# Designing a nanobody against a Petrotoga MarR family regulator

The target was a MarR family transcriptional regulator from Petrotoga, possibly just one domain of it. The site took in an arginine-bearing helix near the N terminus, neighboring loops and strands, and the C-terminal tail. The binder was a 122-residue nanobody.

Target sequence: MKIYYRRTLLIKQNIERITQRYGRNRTYVLFGKDKEMKEIIEGILKELRVKYITENDIEKIESTNVVLYWNVEDKEKLEGLKCEFLMGS

Starting nanobody: QVQLVESGGGSVQAGGSLRLSCAASGSTSNIHLTGWYRQAPGKQRELVAAIYDDGYTVYADFVKGRFTISRDNAKNTVYLQMNSLKPEDTAVYYCKADAAEDPGSPELYPYWGQGTQVTVSS

The two are predicted to dock like this:
């Protein structure tokens, strides 16, 4: 079964573009509720050796962070932050 | 390559429903991600919803449960069921498919439909 192979590859390509755009010397913040997708993103960031944290408290997110988010219903909380929606391609 | 044809757009009153269709033809087995985007006059094109080839779905924040993306593989068609429509949903809706040029290629090439107008009046 290869259900997650293509999605993982697409997400990895998206993360690679994002980290090229903002730089690898940043802390990336994971913001989203889907545990399966979060595990995929964490695996990719570990493979790429990119520092990340999970944070749900907006006040703790610094202006130098880049937020990677997926399937959220309260995106307005991220207003003013560097945010990238995680989807393939 | 891949050709996409959108249909199902039109005019509806607020609170109404529409179902958009995106029929794909050509090398459809190479499609790995299909999505709906929309663009209102003077605004940037924005993602509405997308579906991966494994069935995982992604929705923009503003959808708030009102829209559902689905796929019928026998018809090579992706649908967007739009319920509880609001005037701010008025836009041209575009279908986008991301497909490999060759089987097994890791890189995807985007294909766009021509768009279908959705108009929601109060």

All structures and binding outcomes here came from computation, and none was measured. Numbering runs sequentially along each chain and follows no antibody scheme. A script chose the replacements, all in the nanobody, and each variant was built from and compared with the incumbent, the best design up to that point.

## The CDR loops along the helix and tail

The first variant was Y59Q+D98T+L108K. In CDR2, Y59 had made a backbone hydrogen bond to target N71, while in CDR3, D98 had hydrogen-bonded to target S89 and L108 had rested on target L10. The calculation favored the combination, and it became the incumbent.

Q59 kept the backbone bond, T98 only grazed target G88 and S89, and K108 still lay against target L10. Elsewhere, target R6 lost its hydrogen bond to the backbone of binder S105, but gained one to the backbone of binder S29 and a salt bridge with binder D53. That reorganization may have helped, though this variant alone could not apportion credit.

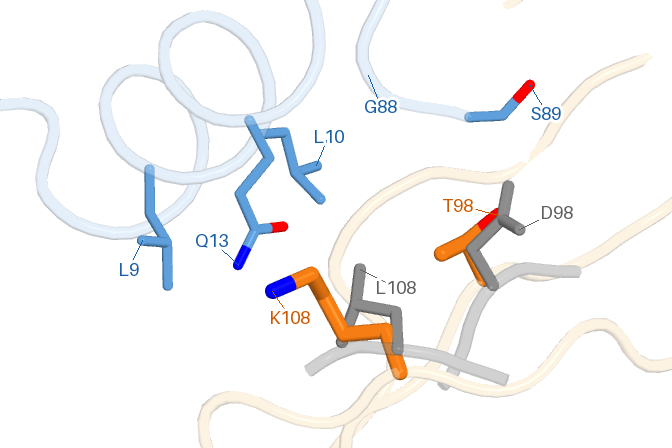
L108K and D98T near target L10, G88 and S89, with old side chains gray, new ones orange and target residues blue. Only one of the repeated predictions is pictured each time, with dashes for its possible hydrogen bonds; the text counts only contacts that most of the models share.

Next came L33F+Y52A+D54H. L33 in CDR1 had touched target M87. In CDR2, Y52 had covered target R7, L10 and M87, and D54 had lain against target Y4 and formed a salt bridge with target R7. This set was expected to hurt badly, and no reliable binding pose emerged. It removed an aromatic ring and a negative charge from around the same arginine while adding bulk nearby, and any of those changes could have been responsible.

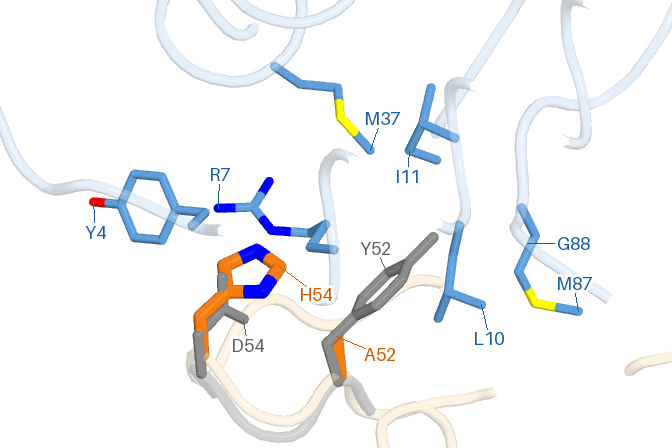
D54H and Y52A overlaid on the incumbent's pose, near target Y4, R7, L10 and M87.

K108L restored the original leucine where the lysine had been in contact with target L10. The calculation disfavored it. Leucine touched the same residue, so the contacts did not explain the difference. The reversal did suggest that L108K had contributed to the earlier gain, even though leucine would seem the natural partner for another leucine.

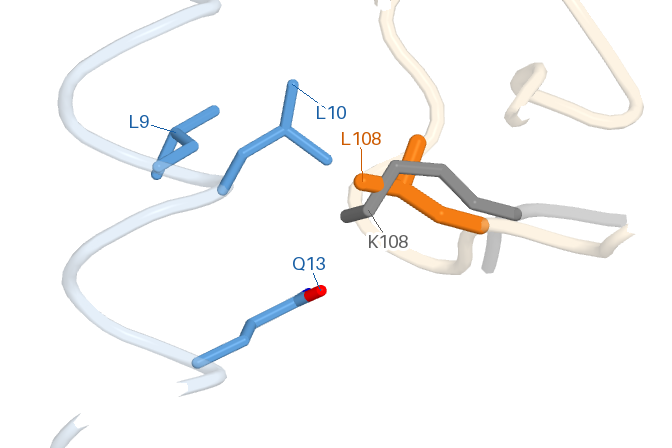
K108L beside target L9, L10 and Q13.

K96P replaced a lysine at the base of CDR3 that had hydrogen-bonded to target S89, the last residue of the chain. It was strongly disfavored, and the model could not place the nanobody with confidence. Proline cannot offer lysine's hydrogen bond, and it also restricts the backbone, so the cause may have been the lost contact, a distorted CDR3, or both.

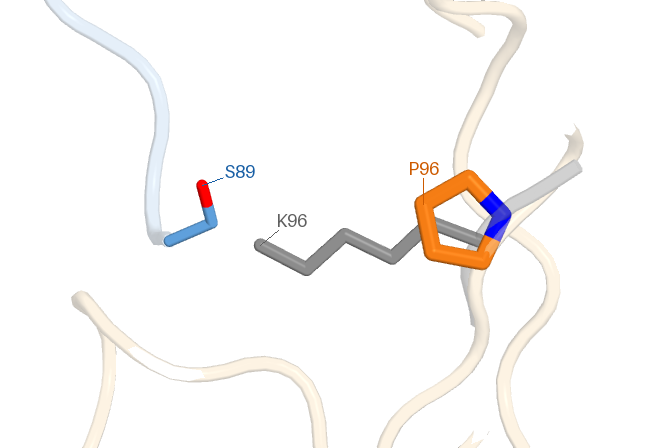
K96P overlaid on the incumbent's pose, next to target S89.

## The middle of CDR2

Y52L+V58T changed the tyrosine lying over target R7, L10 and M87, along with a valine nestled against target N71, F85 and M87. The calculation came down heavily against the pair and gave no dependable pose. Leucine lacks the flat ring that can lie along an arginine, and threonine puts a hydroxyl where valine had offered a methyl to a largely nonpolar patch. Either was a plausible cause.

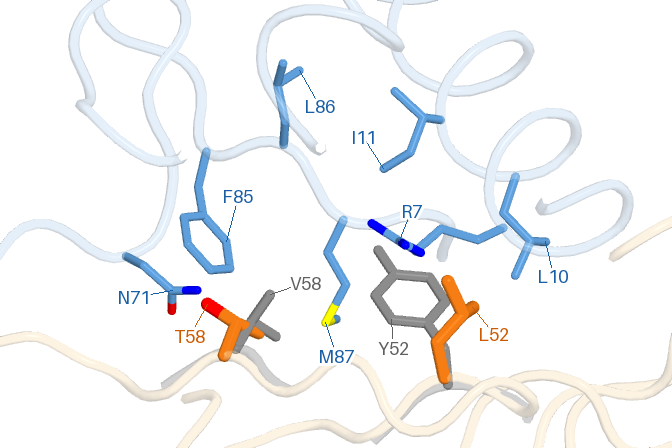
Y52L and V58T overlaid on the incumbent's pose, among target R7, L10, N71, F85 and M87.

In Y56G+P106V, the outgoing tyrosine had touched target R7, D34 and M37 and hydrogen-bonded to target D34 and N71. P106, in CDR3, had made a backbone hydrogen bond to target Q13. The variant was expected to hurt severely, with no trustworthy complex predicted. Glycine removed a side chain that linked several parts of the site, although the lost proline could also have loosened CDR3.

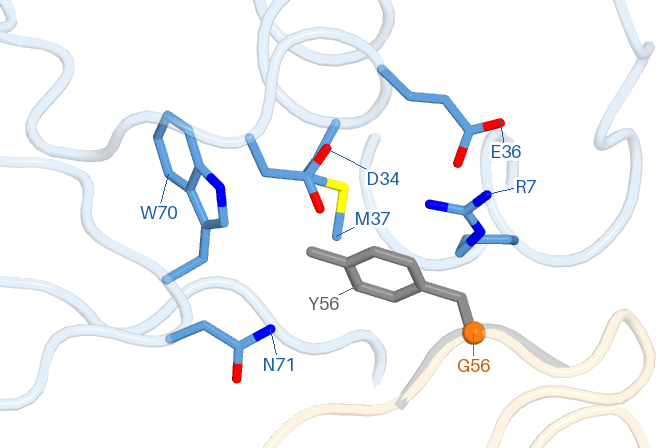
Y56G overlaid on the incumbent's pose, near target R7, D34, M37 and N71.

Y56R exchanged that same tyrosine, with its contacts to target R7, D34, M37 and N71, for arginine. It too was strongly disfavored and yielded no convincing pose. Arginine might in principle have paired with target D34, but it would also have brought positive charge close to target R7, and it could not reproduce the ring's shape.

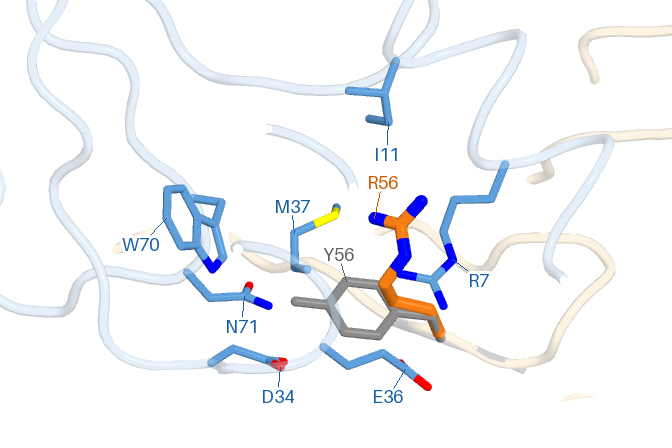
Y56R overlaid on the incumbent's pose, near target R7, D34, E36 and N71.

Y56L put a purely nonpolar side chain in place of the tyrosine's ring and hydroxyl. The calculation disfavored it by a wide margin, again without settling on a pose. Since neither a long hydrogen-bond donor nor a hydrophobic side chain sufficed, the position probably needed what tyrosine combines: a flat surface against target R7 and M37, and a polar tip that reaches target D34 and N71.

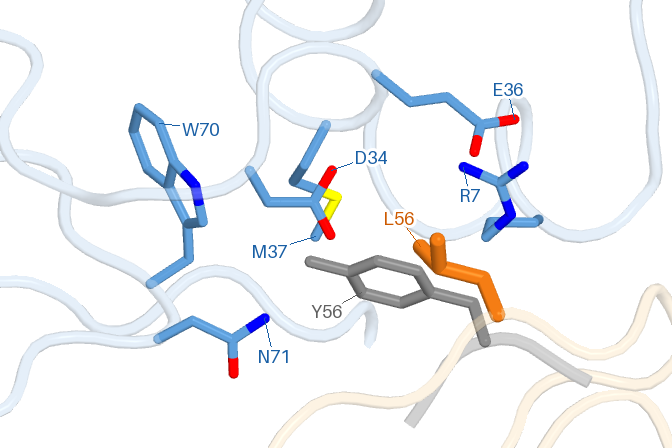
Y56L with target R7, D34, M37 and N71.

## Position 108 and the contacts around target N71

K108V returned to the lysine resting on target L10. This replacement was expected to help, and the variant took over as incumbent. Valine also touched target L10, making the predicted order valine, then lysine, then leucine, all with the same partner. Neither charge nor hydrophobicity alone fits that order. Valine's compact, beta-branched shape may have suited the loop, but the contacts did not show why.

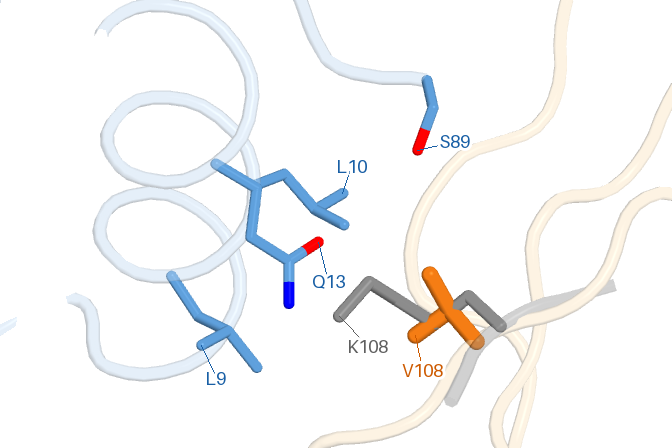
K108V near target L9, L10, Q13 and S89.

Q59K altered a residue that had reached target N71 through a backbone hydrogen bond. The calculation was essentially indifferent, so Q59 stayed. K59 retained the bond, and binder K64 picked up a hydrogen bond to the backbone of target E73 without any clear benefit. A contact made through the main chain can survive many side-chain changes, which probably explained the tolerance.

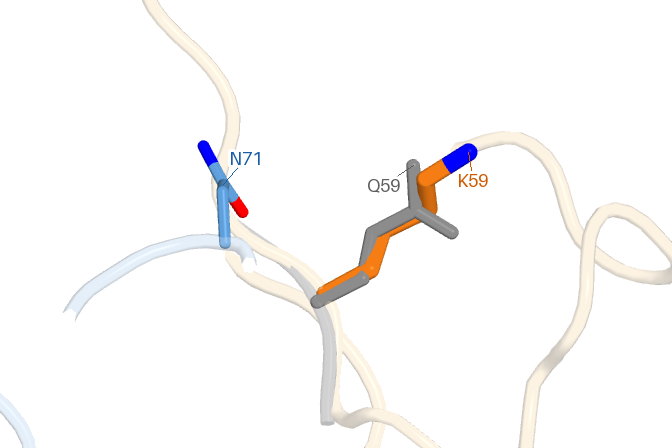
Q59K next to target N71.

V58N replaced the valine that had sat against target N71, F85 and M87. It was disfavored by the calculation. Asparagine hydrogen-bonded to the backbone of target W70 and V72, and both it and binder L47 now touched target V72. However, it left target F85 and M87, and binder Y56, T57 and Q59 all lost their hydrogen bonds to target N71. The new bonds apparently did not repay the loss of nonpolar packing and of the existing network.

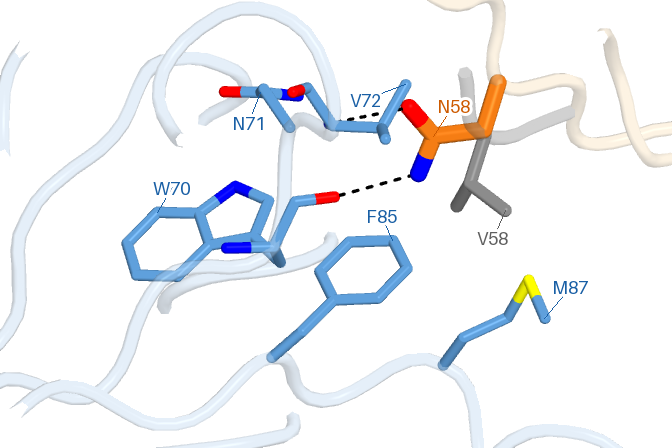
V58N among target W70, N71, V72, F85 and M87.

## CDR1 and the far end of CDR2

H32Y+Q59R paired a CDR1 position, where histidine had touched target R6 and L10, with the glutamine whose backbone bonded to target N71. The calculation favored this variant, and both replacements were carried forward.

Y32 kept the histidine's partners and extended to target L9, which binder P106 now touched as well. R59 preserved the backbone bond and added side-chain packing and hydrogen bonding with target N71, neither of which lysine had provided. Broader coverage of the helix and a closer hold on the asparagine were both reasonable explanations, and the variant did not separate them.

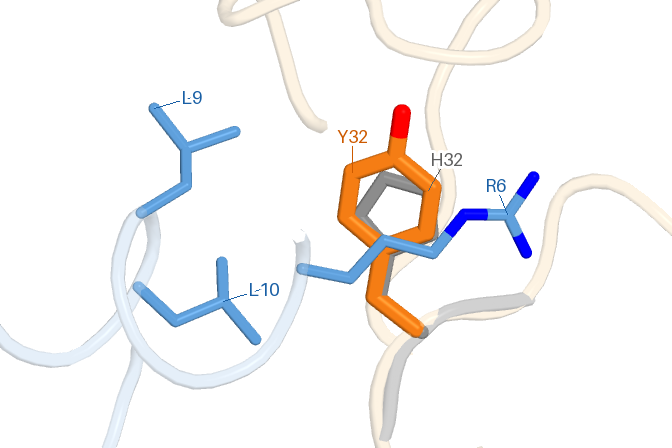
H32Y against target R6, L9 and L10.

With V58Y, a large aromatic took the valine's place beside target N71, F85 and M87. The change was expected to hurt. Of those partners, Y58 kept only target F85. Binder R59 lost its hydrogen bonds to target N71, and binder D61 came away from target K75. The ring was probably too bulky to let this stretch of the nanobody sit close.

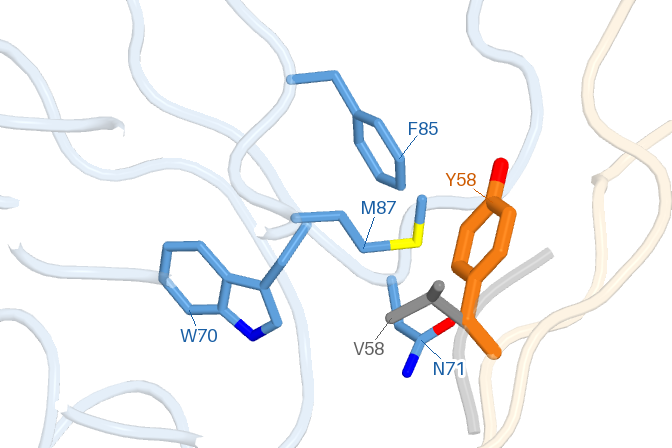
V58Y near target W70, N71, F85 and M87.

The next variant was Y32H+A50P+V58M. Y32 had covered target R6, L9 and L10, A50 in CDR2 had only brushed target M87, and V58 had contacted target N71, F85 and M87. The calculation strongly disfavored the trio.

H32 no longer reached target L9, P50 pressed against target M87, and M58 kept all the valine's partners. Even so, binder T57 and R59 lost their hydrogen bonds to target N71. The added bulk may have shifted CDR2, so that keeping the same neighbors did not mean keeping the same fit.

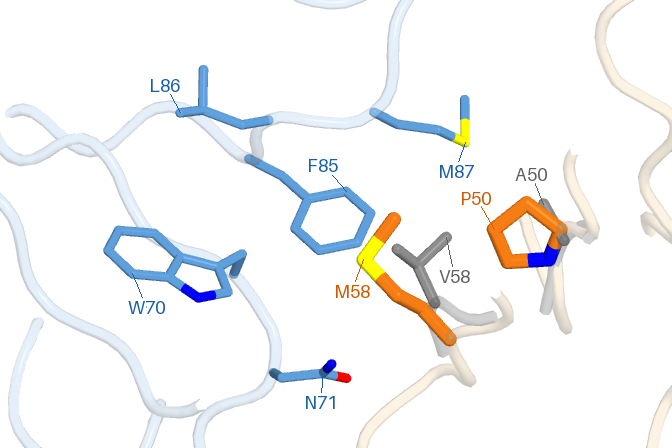
V58M and A50P near target N71, F85 and M87.

L33I+V58L+R59A changed a leucine touching target L10, M87 and G88, the valine against target N71, F85 and M87, and the arginine that packed and bonded with target N71. Together they were expected to hurt. I33 lost target G88, L58 lost target N71, and A59 kept only the backbone bond. Binder T98 also gave up a hydrogen bond it had by then formed with the backbone of target S89. Contact thinned at both the asparagine and the tail, so no single replacement could be blamed.

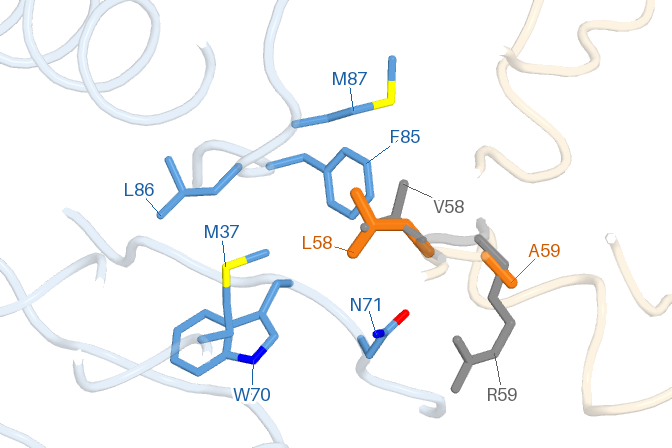
V58L and R59A near target W70, N71, F85 and M87.

Y32H+A50P replaced the tyrosine over target R6, L9 and L10 and the alanine at the edge of target M87, this time leaving V58 intact. It was disfavored, though less severely than with V58M included, which suggested that methionine had added a cost of its own.

H32 hydrogen-bonded to target R6 but left both leucines, while P50 met target F85 and M87. Binder V58, R59 and A60 gained contacts with target W70, V72 and F85, respectively. Meanwhile, binder L33 and L47 lost target M87, and binder D53 no longer packed against target R6. The interface seemed to have shifted, giving up more than it gained.

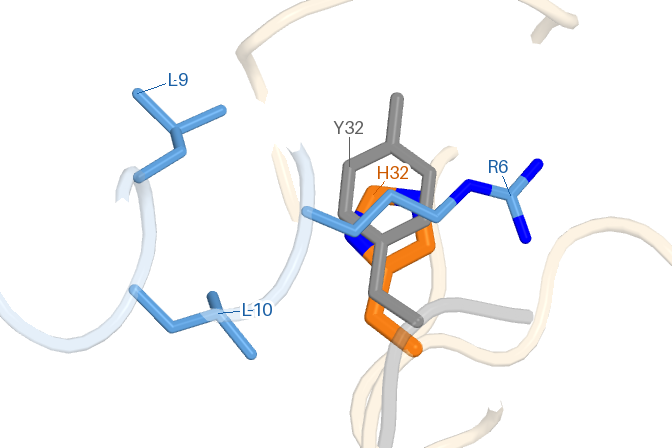
Y32H beside target R6, L9 and L10.

## The loops flanking target R6 and R7

D54P+P103Y+S105T replaced the aspartate that had touched target Y4 and paired with target R7, plus two CDR3 residues in only glancing contact, P103 with target R6 and S105 with target L9. This was expected to hurt greatly, and no credible pose was found. Losing the salt bridge was an obvious suspect, but removing one proline and adding another could also have reshaped both loops.

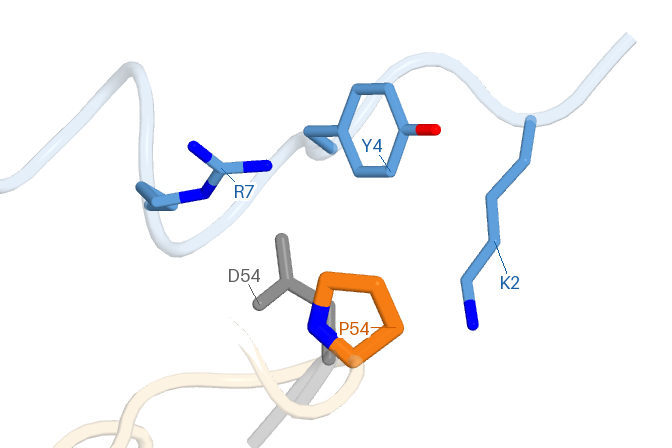
D54P overlaid on the incumbent's pose, near target K2, Y4 and R7.

## The interface as a whole

The best design overall was the incumbent established by H32Y+Q59R, which differed from the start by H32Y+Y59R+D98T+L108V. The calculation favored it strongly over the starting nanobody, although its modelled interface was only moderately confident.

Final nanobody: QVQLVESGGGSVQAGGSLRLSCAASGSTSNIYLTGWYRQAPGKQRELVAAIYDDGYTVRADFVKGRFTISRDNAKNTVYLQMNSLKPEDTAVYYCKATAAEDPGSPEVYPYWGQGTQVTVSS

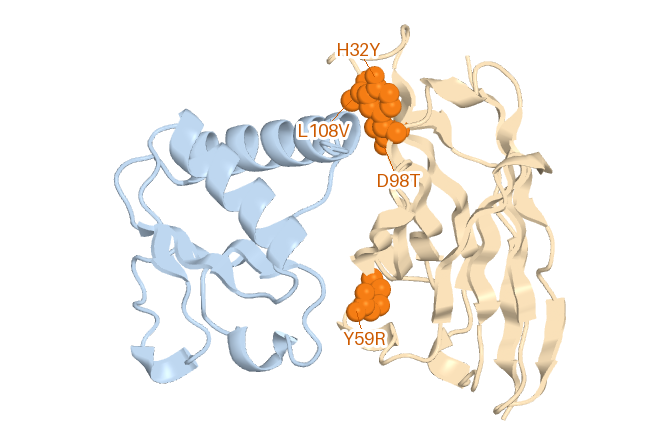
The final complex, with the target pale blue, the binder pale orange and side chains that differ from the start as orange spheres.

The predictions favored a binder that met the target's helix with aromatic rings and negative charges: Y32 over target R6, L9 and L10, Y52 over target R7 and L10, and D53 and D54 paired with target R6 and R7. Support for these individual choices came from contacts and combined replacements. Single replacements gave firmer evidence for tyrosine at binder 56, spanning target R7, D34, M37 and N71, and for valine at binder 108, against target L10.

At target N71, F85 and M87, the predictions preferred a small nonpolar valine at binder 58, flanked by backbone hydrogen bonds from positions 57 and 59. Position 59 was more tolerant, with arginine adding side-chain contact. At the tail, the preferred design kept L33 against target M87 and G88, and K96 bonded to target S89. On these calculations, the changes to avoid were removing the ring at 56, putting a polar or larger residue at 58, and introducing proline at 96. Variants that stripped Y52 or D54, or put proline at 50, were also disfavored, though always with other replacements present.